# Designing a minibinder against a YchJ family protein

The target is a YchJ family protein from Kiloniella sp., and the sequence used here may be a single domain of it.

Target sequence: MVETEMCPCGAGDPYDVCCCRFHSGLALPETAEQLMRSRYSAYVKQDVSYLRATLWPQYQKSFNELGTLLRAQDSRWLGLEVIASDRGQVTDKEGSVVFVARSVVNGVAHEQREKSLFRKKGRQWYYVKALSE

The starting design is a 67-residue minibinder: MKVEDMSIEELKIAIRESERILGVFEAARKKGEEDPDPFAVSNRDFEQSHKARLAALKAELERKENQ

Here is the predicted structure of the unmutated complex.
């Protein structure tokens, strides 16, 4: 029996028809939320190449790949909850998403809340940085 | 796993791994490398978690080796 893996991003679809298409390069996220969810799934899948490639271009060269991999490997991911978004739709060039992510590191539960800025360059969305709430 | 449930061999392996992990983040700071992504705990919190774990591992190893 083939077991269907649900996408870690929490959008409600199997991975193969959800974030897998972005990680494989068959499609590009169309909204800031899709990009954010795909980056969360990339952490769960330990796909650091995808994480670097979807950072705002000026930040890609200083990306700590090995440290990012270690954080991803040492985290047990409990889930992602999207709280709100502002702009970041198909026709926008910028948007923000507020989310909460939960994990366990060394037996200790953590909750990370952030308002994240995303920008579109060409047809591709990128993560830029955290914003003050 | 609780540190008191670990064998001496398991403790030694976990200590080496925690020390290796902390070294990776120290080296990244010296090179000015960053991970801005917020899904995981921050680099600072991740390091503090491993420093606390390392201290606990070393204390338990000493306790078992003094038995």
């Amino acid at each position: 029996m083939v077991e269907t893996e649900m996408c870690p991003c929490g959008a409600g679809d199997p991975y193969d028809v959800c974030c897998c298409r972005f990680h494989s390069g068959l499609a590009l996220p169309e909204t800031a939320e899709q990009l954010m969810r795909s980056r969360y799934s990339a952490y769960v899948k330990q796909d650091v190449s995808y994480l670097r490639a979807t950072l705002w271009p000026q930040y890609q060269k200083s990306f700590n790949e090995l440290g990012t991999l270690l954080r991803a490997q040492d985290s047990r991911w409990l889930g992602l909850e999207v709280i709100a978004s502002d702009r970041g739709q198909v026709t926008d060039k910028e948007g923000s998403v507020v989310f909460v992510a939960r994990s366990v590191v060394n037996g200790v539960a953590h909750e990370q809340r952030e308002k994240s800025l995303f920008r579109k360059k060409g047809r591709q969305w990128y993560y830029v940085k955290a914003l003050s709430e | 796993m609780k540190v008191e449930d670990m064998s001496i061999e398991e403790l030694k392996i976990a200590i080496r791994e925690s020390e290796r992990i902390l070294g990776v983040f120290e080296a990244a700071r010296k090179k000015g490398e960053e991970d801005p992504d917020p899904f995981a705990v921050s680099n600072r919190d991740f390091e503090q978690s491993h420093k606390a774990r390392l201290a606990a591992l070393k204390a338990e190893l000493e306790r078992k080796e003094n038995q």

The site on the target includes a largely hydrophobic pocket formed by Met36, Tyr40, Tyr43, Leu80, Phe99 and Ala101, with Arg39 and Tyr127 nearby. A target loop presents Ser62 and Asn64, and a target helix presents Leu66, Leu70, Arg71 and Asp74.

The binder meets this site with two helices and the loop between them, which initially places its Phe39 in the pocket. All structures and binding effects described here are inferred by computation, not observed.

Each step is compared with the parent sequence, the best design up to that point. From here on, residues belong to the binder unless assigned to the target.

## Step 1: E33D + P38L + H50G

Predicted binding strength for the E33D + P38L + H50G variant is far lower than for the parent sequence. In the parent, loop residue Glu33 lies against target Ser62 and Asn64, Pro38 against target Phe99, Glu114 and Tyr127, and His50 in helix 2 hydrogen-bonds to target Asp74. Glycine cannot make that side-chain bond and tends to weaken helices. However, the variant cannot be placed reliably on the target, so the cause stays open.

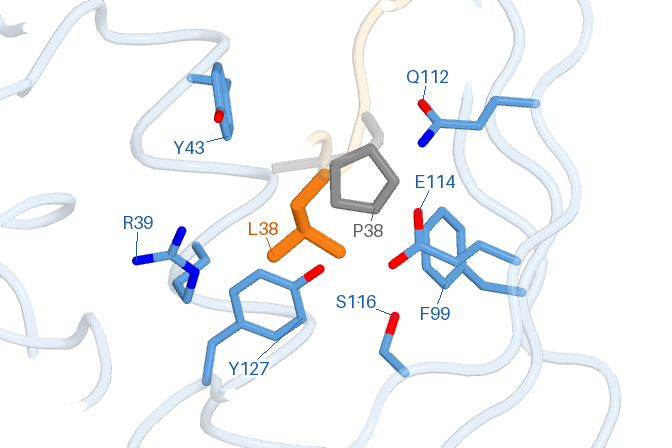
P38L near target Phe99, Glu114 and Tyr127, with the old side chain in gray, the new one in orange and target residues in blue. Dashes in these pictures mark polar contacts in a single prediction; the text follows the consensus of the predictions, so the two can differ.

## Step 2: D37Y + V41Q + F46Q

The binder with D37Y + V41Q + F46Q is predicted to underperform the parent sequence by a wide margin. These substitutions remove the salt bridge from Asp37 to target Arg39 and put polar side chains where Val41 and Phe46 touch target Val105. Either loss could matter, but the new binding geometry is too uncertain to tell.

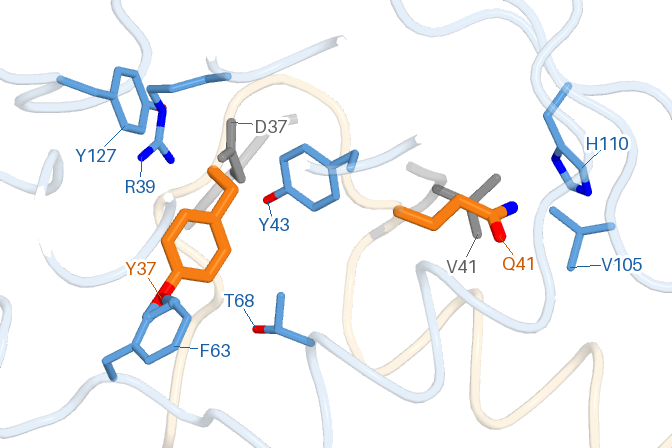
D37Y and V41Q, shown with target Arg39, Tyr43, Val105 and His110.

## Step 3: S42G

Consider S42G. Relative to the parent sequence, the predicted affinity is raised. Serine and glycine at this loop position both merely graze target Arg71 and Gln112. Elsewhere, Phe46 gains contact with target Leu70, while Phe25 loses target Leu70 and Arg71. Glycine may allow a more favorable backbone conformation, since direct contacts do not explain the gain. S42G is carried forward.

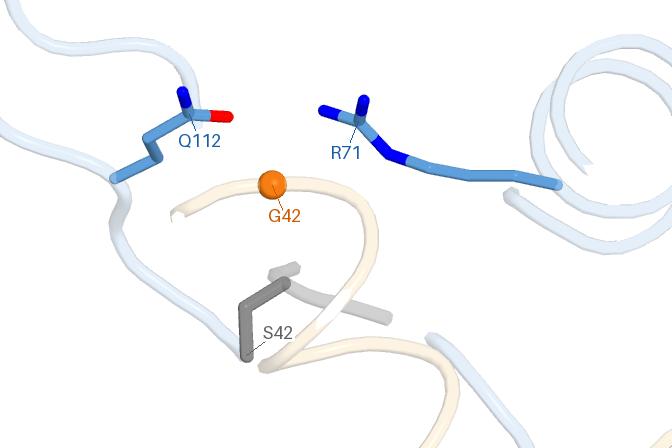
S42G beside target Arg71 and Gln112.

## Step 4: F39D

The F39D variant is judged worse than the parent sequence in predicted binding. In the current parent model, Phe39 has shifted from the pocket to target Leu55 and Tyr127. Aspartate forms a salt bridge with target Arg39 and a hydrogen bond to target Tyr43, but these apparently do not repay the loss of a large hydrophobic ring. Phenylalanine stays.

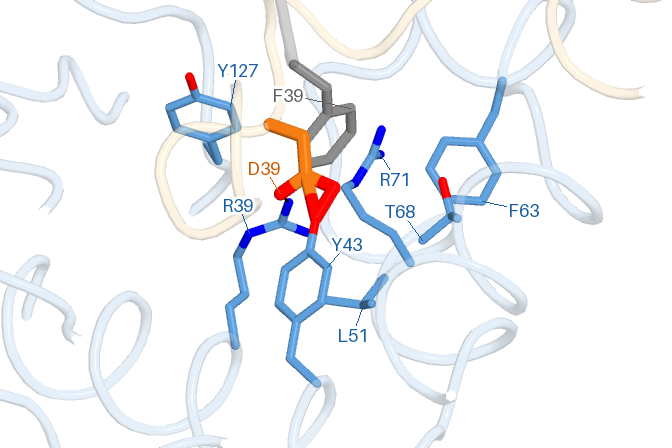
F39D with target Arg39, Tyr43 and Tyr127.

## Step 5: P38G + F46Y + R53H

With P38G + F46Y + R53H, computed affinity for the target rises. In helix 2, Tyr46 keeps the ring's contacts with target Leu70, Arg71, Asp74 and Val105 and adds a hydrogen bond to target Asp74. His53 touches target Asn106 as arginine did, while Gly38 gives up a backbone hydrogen bond to target Tyr127. The tyrosine hydroxyl is a plausible contributor, though it is not tested alone. All three substitutions enter the parent sequence.

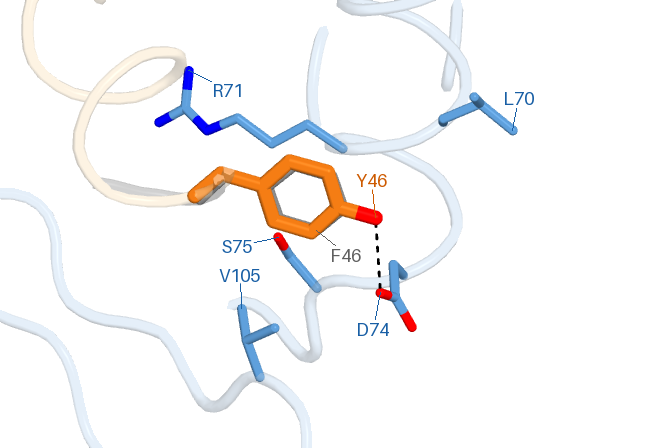
F46Y with target Leu70, Arg71, Asp74 and Val105.

## Step 6: E33L + V41G

Modelled binding strength for the E33L + V41G variant is higher than for the parent sequence. Leu33 rests against target Ser62 and Asn64 as glutamate did, but without a charge, and Glu34 regains a backbone hydrogen bond to target Asn64. Val41 had only been brushing target Glu114, so little contact is lost with glycine, which may further relax the loop. Both substitutions are kept.

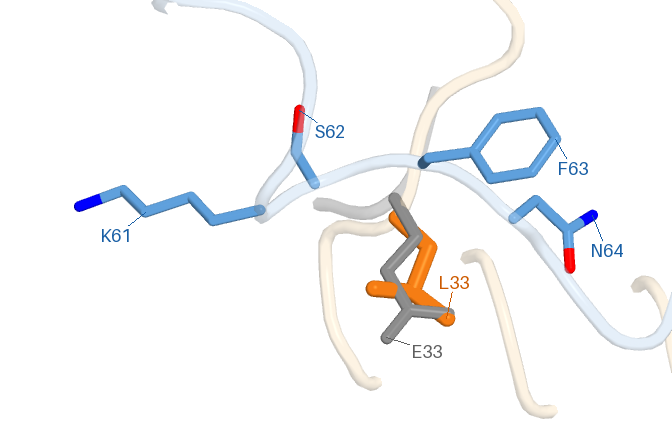
E33L beside target Ser62 and Asn64.

## Step 7: R20K + L33M + E34K

The binder with R20K + L33M + E34K is expected to bind less well than the parent sequence. Met33 keeps leucine's partners, and Lys20 in helix 1 loses only a faint contact with target Leu70. Lys34 reverses a charge and retains the backbone hydrogen bond to target Ser62, but not the one to target Asn64. That weaker pairing may contribute, and the parent is retained.

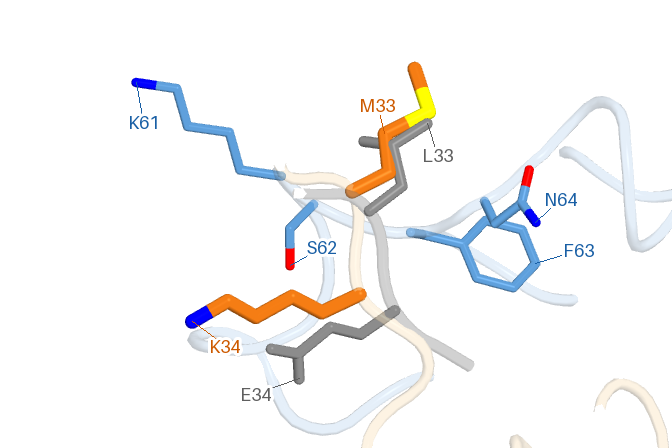
L33M and E34K along target Lys61, Ser62, Phe63 and Asn64.

## Step 8: G41V + G42S

Consider G41V + G42S, which restores two starting residues. Predicted affinity is lowered. Unlike glycine, Val41 touches target Val105 and His110 and makes a backbone hydrogen bond to target Arg71, while Phe39 gains target Met36 and Arg39. These added contacts do not explain the decline. Together with steps 3 and 6, the result suggests that the loop benefits from the conformations glycine allows, and both glycines stay.

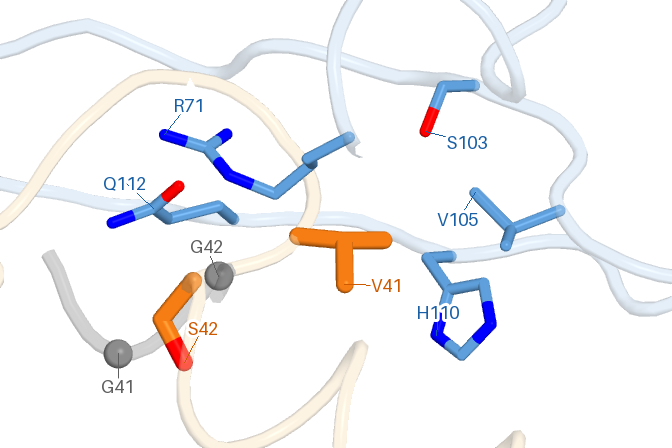
G41V and G42S near target Arg71, Val105, His110 and Gln112, with the old binder laid onto the new pose.

## Step 9: V24S + F25Y + Y46W

The V24S + F25Y + Y46W variant is judged far worse than the parent sequence in computed binding, and no dependable arrangement of the complex emerges. In the parent, helix 1 sets Val24 against target Leu66 and Leu70, and Phe25 against target Gly67. Serine would cover those leucines poorly, and tryptophan may be too bulky for the place Tyr46 occupies. Neither explanation is tested separately.

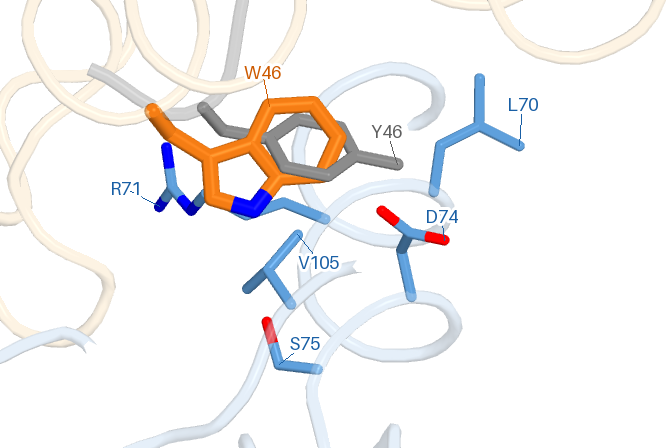
Y46W with target Leu70, Arg71, Asp74 and Val105.

## Step 10: P36D + N43D

When the binder is modified by P36D + N43D, its predicted affinity falls. Pro36 has only marginal contacts, whereas Asp36 forms a salt bridge with target Arg39 and a hydrogen bond to target Tyr43. Asp43, in helix 2, keeps asparagine's hydrogen bond to target Thr68 and adds a salt bridge to target Arg71. The cost of stripping water from the new charges may outweigh these interactions. Neither substitution is kept.

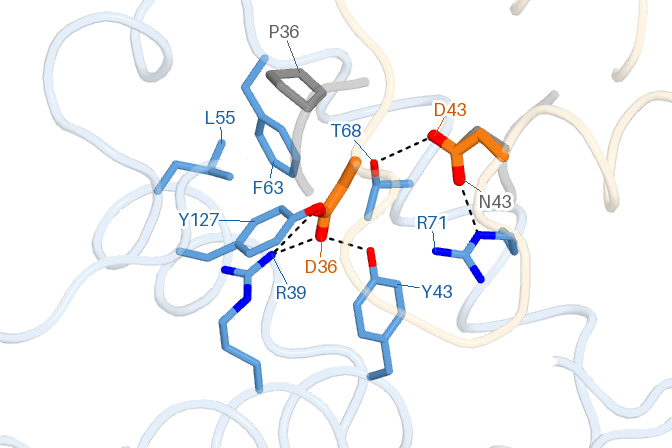
P36D and N43D with target Arg39, Tyr43, Thr68 and Arg71.

## Step 11: F25I + E34Y + A40P

Predicted binding strength for the F25I + E34Y + A40P variant is much lower than for the parent sequence. Tyr34 preserves the backbone pairing and reaches target Leu55 and Tyr59, and Pro40 touches target Tyr43 and Trp77, where alanine had no lasting contact. However, Ile25 loses target Gly67, Asn43 loses target Thr68, and Tyr46 loses target Leu70. The new loop contacts seem to come at the expense of both helices.

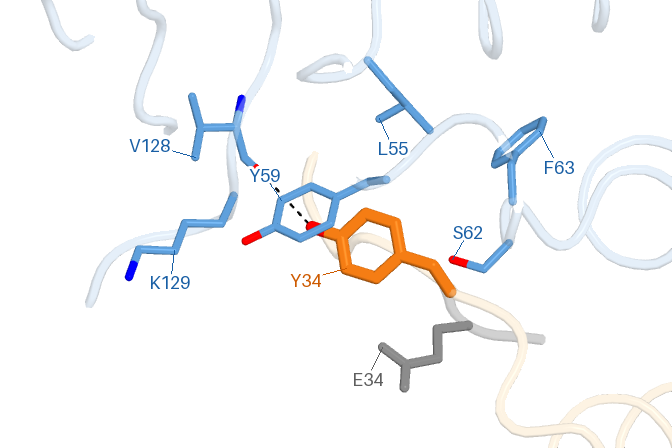
E34Y with target Leu55, Tyr59 and Ser62.

## Step 12: F25E + A40I

The binder with F25E + A40I falls far short of the parent sequence in modelled binding. Glu25 trades the ring's contact with target Gly67 for a hydrogen bond to target Asn64 and a salt bridge to target Arg71, while Ile40 touches target Tyr43. Again Asn43 loses target Thr68 and Tyr46 loses target Leu70. This step and the previous one both alter positions 25 and 40, so either position could be responsible.

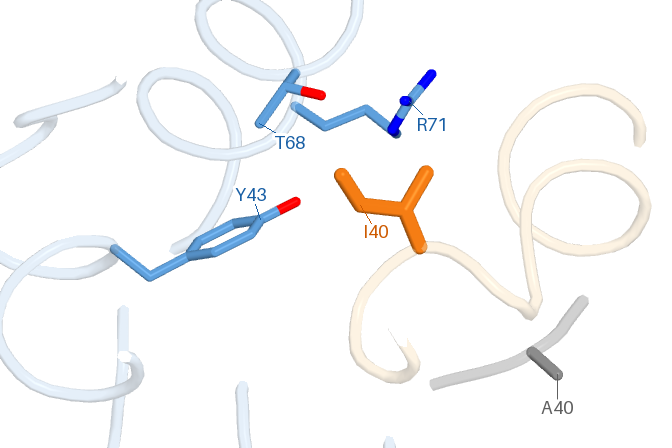
A40I near target Tyr43, Thr68 and Arg71, with the old binder laid onto the new pose.

## Step 13: D35S + Y46F

Consider D35S + Y46F. Predicted affinity is about the same as for the parent sequence, which is retained. Phe46 keeps the ring contacts but lacks the hydrogen bond to target Asp74. Ser35 exchanges a hydrogen bond to target Asn64 for bonds to the backbone of target Ser62. Either the tyrosine hydroxyl contributes little, or the serine offsets its loss.

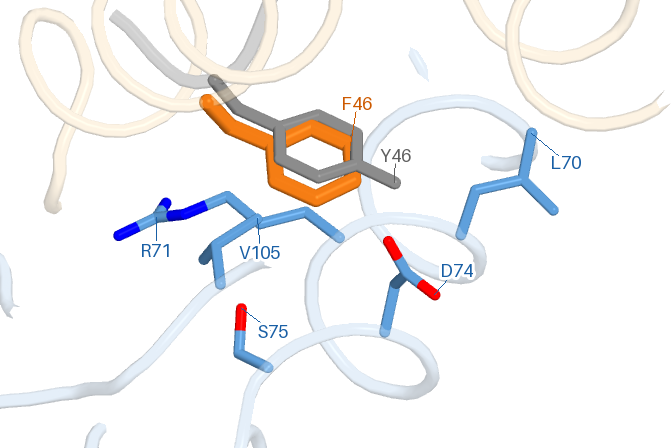
Y46F with target Leu70, Arg71, Asp74 and Val105.

## Step 14: K30A

The K30A variant is judged roughly equivalent to the parent sequence in predicted binding. Neither lysine nor alanine at this helix 1 position maintains contact with the target, which fits the lack of effect. Lys30 stays.

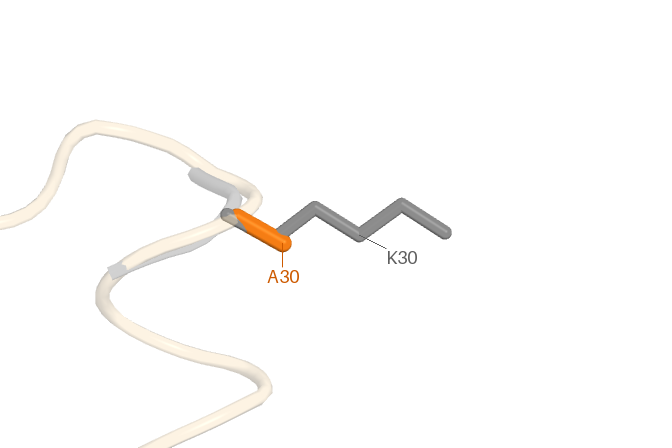
K30A, with no target residue close enough to be drawn.

## Step 15: K2S

With K2S, computed affinity holds about steady. Position 2 lies in the N-terminal tail, where neither side chain engages the target, so its charge appears unimportant here. The parent sequence is unchanged.

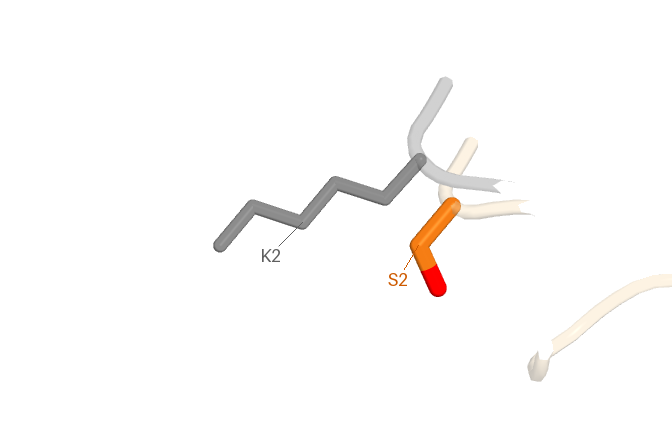
K2S, with no target residue near enough to show.

## Step 16: E34N + D37F + A40L

Modelled binding strength for the E34N + D37F + A40L variant is lower than for the parent sequence. Leu40 reaches target Phe99, which alanine does not. However, Asn34 loses the backbone hydrogen bond to target Asn64, and Phe37 loses aspartate's hydrogen bond to target Tyr43. The added hydrophobic bulk apparently does not compensate, and the variant is set aside.

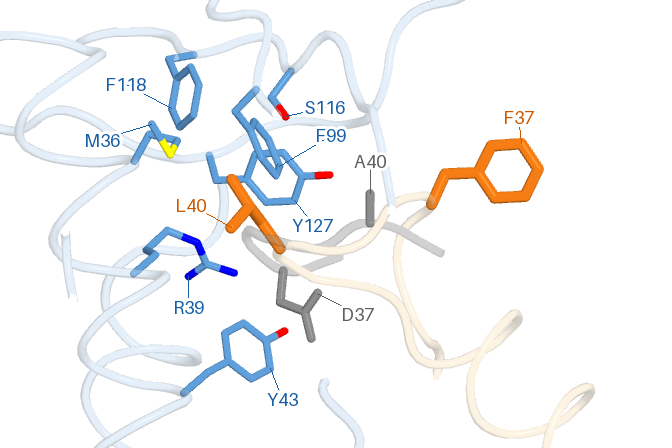
A40L and D37F near target Tyr43, Phe99 and Tyr127, with the old binder laid onto the new pose.

## Step 17: R16L + P36A + G38E

The binder with R16L + P36A + G38E is predicted to outbind the parent sequence. Where Gly38 only skimmed the surface, Glu38 forms a salt bridge with target Arg39, hydrogen-bonds to target Tyr43 and, through its backbone, to target Arg71. Asp37 now bonds to target Tyr127 and the backbone of target Ala130. Position 36 still makes only light contact, and position 16 in helix 1 has no steady partner.

Aspartates at 39 and 36 also reached target Arg39, in variants that fared worse, so the position and reach of the acid may matter. Removing the proline could help too. All three substitutions are carried forward.

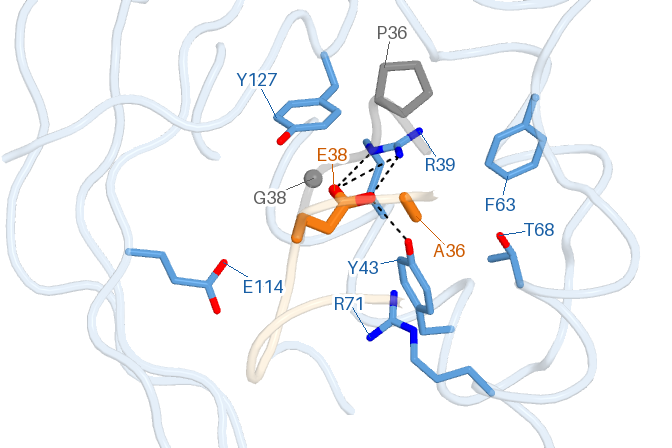
G38E and P36A with target Arg39, Tyr43, Arg71 and Tyr127.

## Step 18: A36G + A40F

Consider A36G + A40F. Relative to the parent sequence, expected affinity is lowered. Ala40 makes a backbone hydrogen bond to target Glu114, whereas Phe40 instead contacts target Tyr40, Tyr43, Trp77, Phe99 and Ala101. Phe39 already fills that pocket in the parent, so the new ring may compete with it. Gly36 loses its light contacts, and Asp37 loses its bonds to target Tyr127 and Ala130. Both alanines stay.

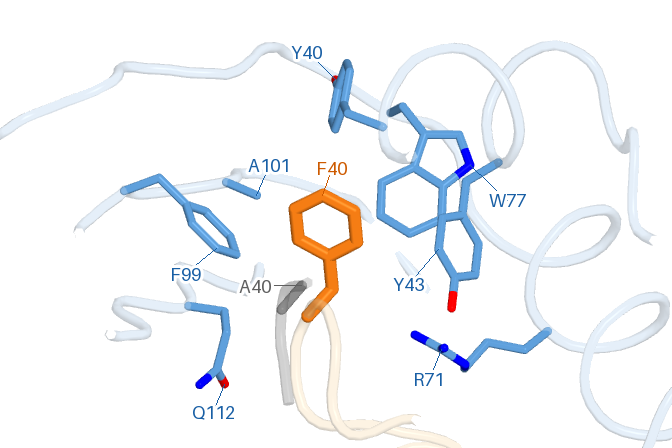
A40F with target Tyr40, Tyr43, Trp77, Phe99 and Ala101.

## The final design

The best design overall comes from step 17 and differs from the start by R16L + E33L + P36A + P38E + V41G + S42G + F46Y + R53H. Its predicted binding is far better than that of the starting design, and its interface is modelled with confidence.

Final sequence: MKVEDMSIEELKIAILESERILGVFEAARKKGLEDADEFAGGNRDYEQSHKAHLAALKAELERKENQ

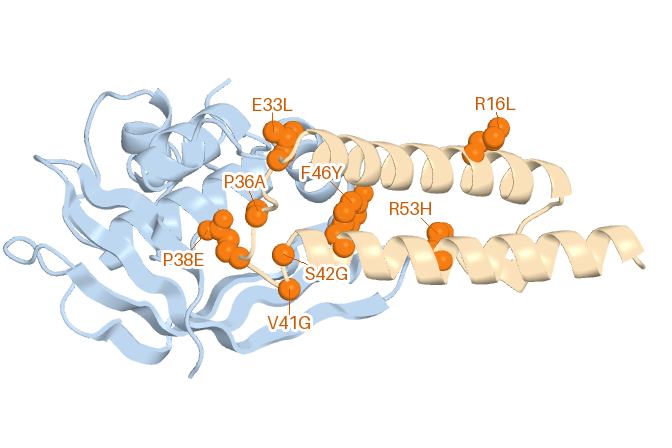
The final complex, with the target in pale blue, the binder in pale orange and side chains that differ from the start as orange spheres.

## What this target wants from a binder

The predictions favor an interface centered on the loop. Phe39 supplies an aromatic ring for the target's hydrophobic pocket, and Glu38 an acid for target Arg39 and Tyr43. Asp37 hydrogen-bonds to target Tyr127, while Leu33 and the backbone of Glu34 lie along target Ser62 and Asn64. Small residues are favored at 40 to 42, with alanine followed by two glycines.

On helix 1, the favored design keeps hydrophobic Val24 against target Leu66 and Leu70, and Phe25 against target Gly67. On helix 2, it uses tyrosine at 46, where phenylalanine may also serve, with polar Asn43 bonding to target Thr68 and Arg71, and His50 to target Asp74 and Asn106.

The predictions argue against an acid at 39 and against restoring valine and serine at 41 and 42. Replacing Phe25 or enlarging Ala40 also accompanies poorer predicted binding every time, though always alongside other substitutions. Extra salt bridges and hydrophobic contacts are not favored for their own sake, especially when they come with the loss of existing interactions.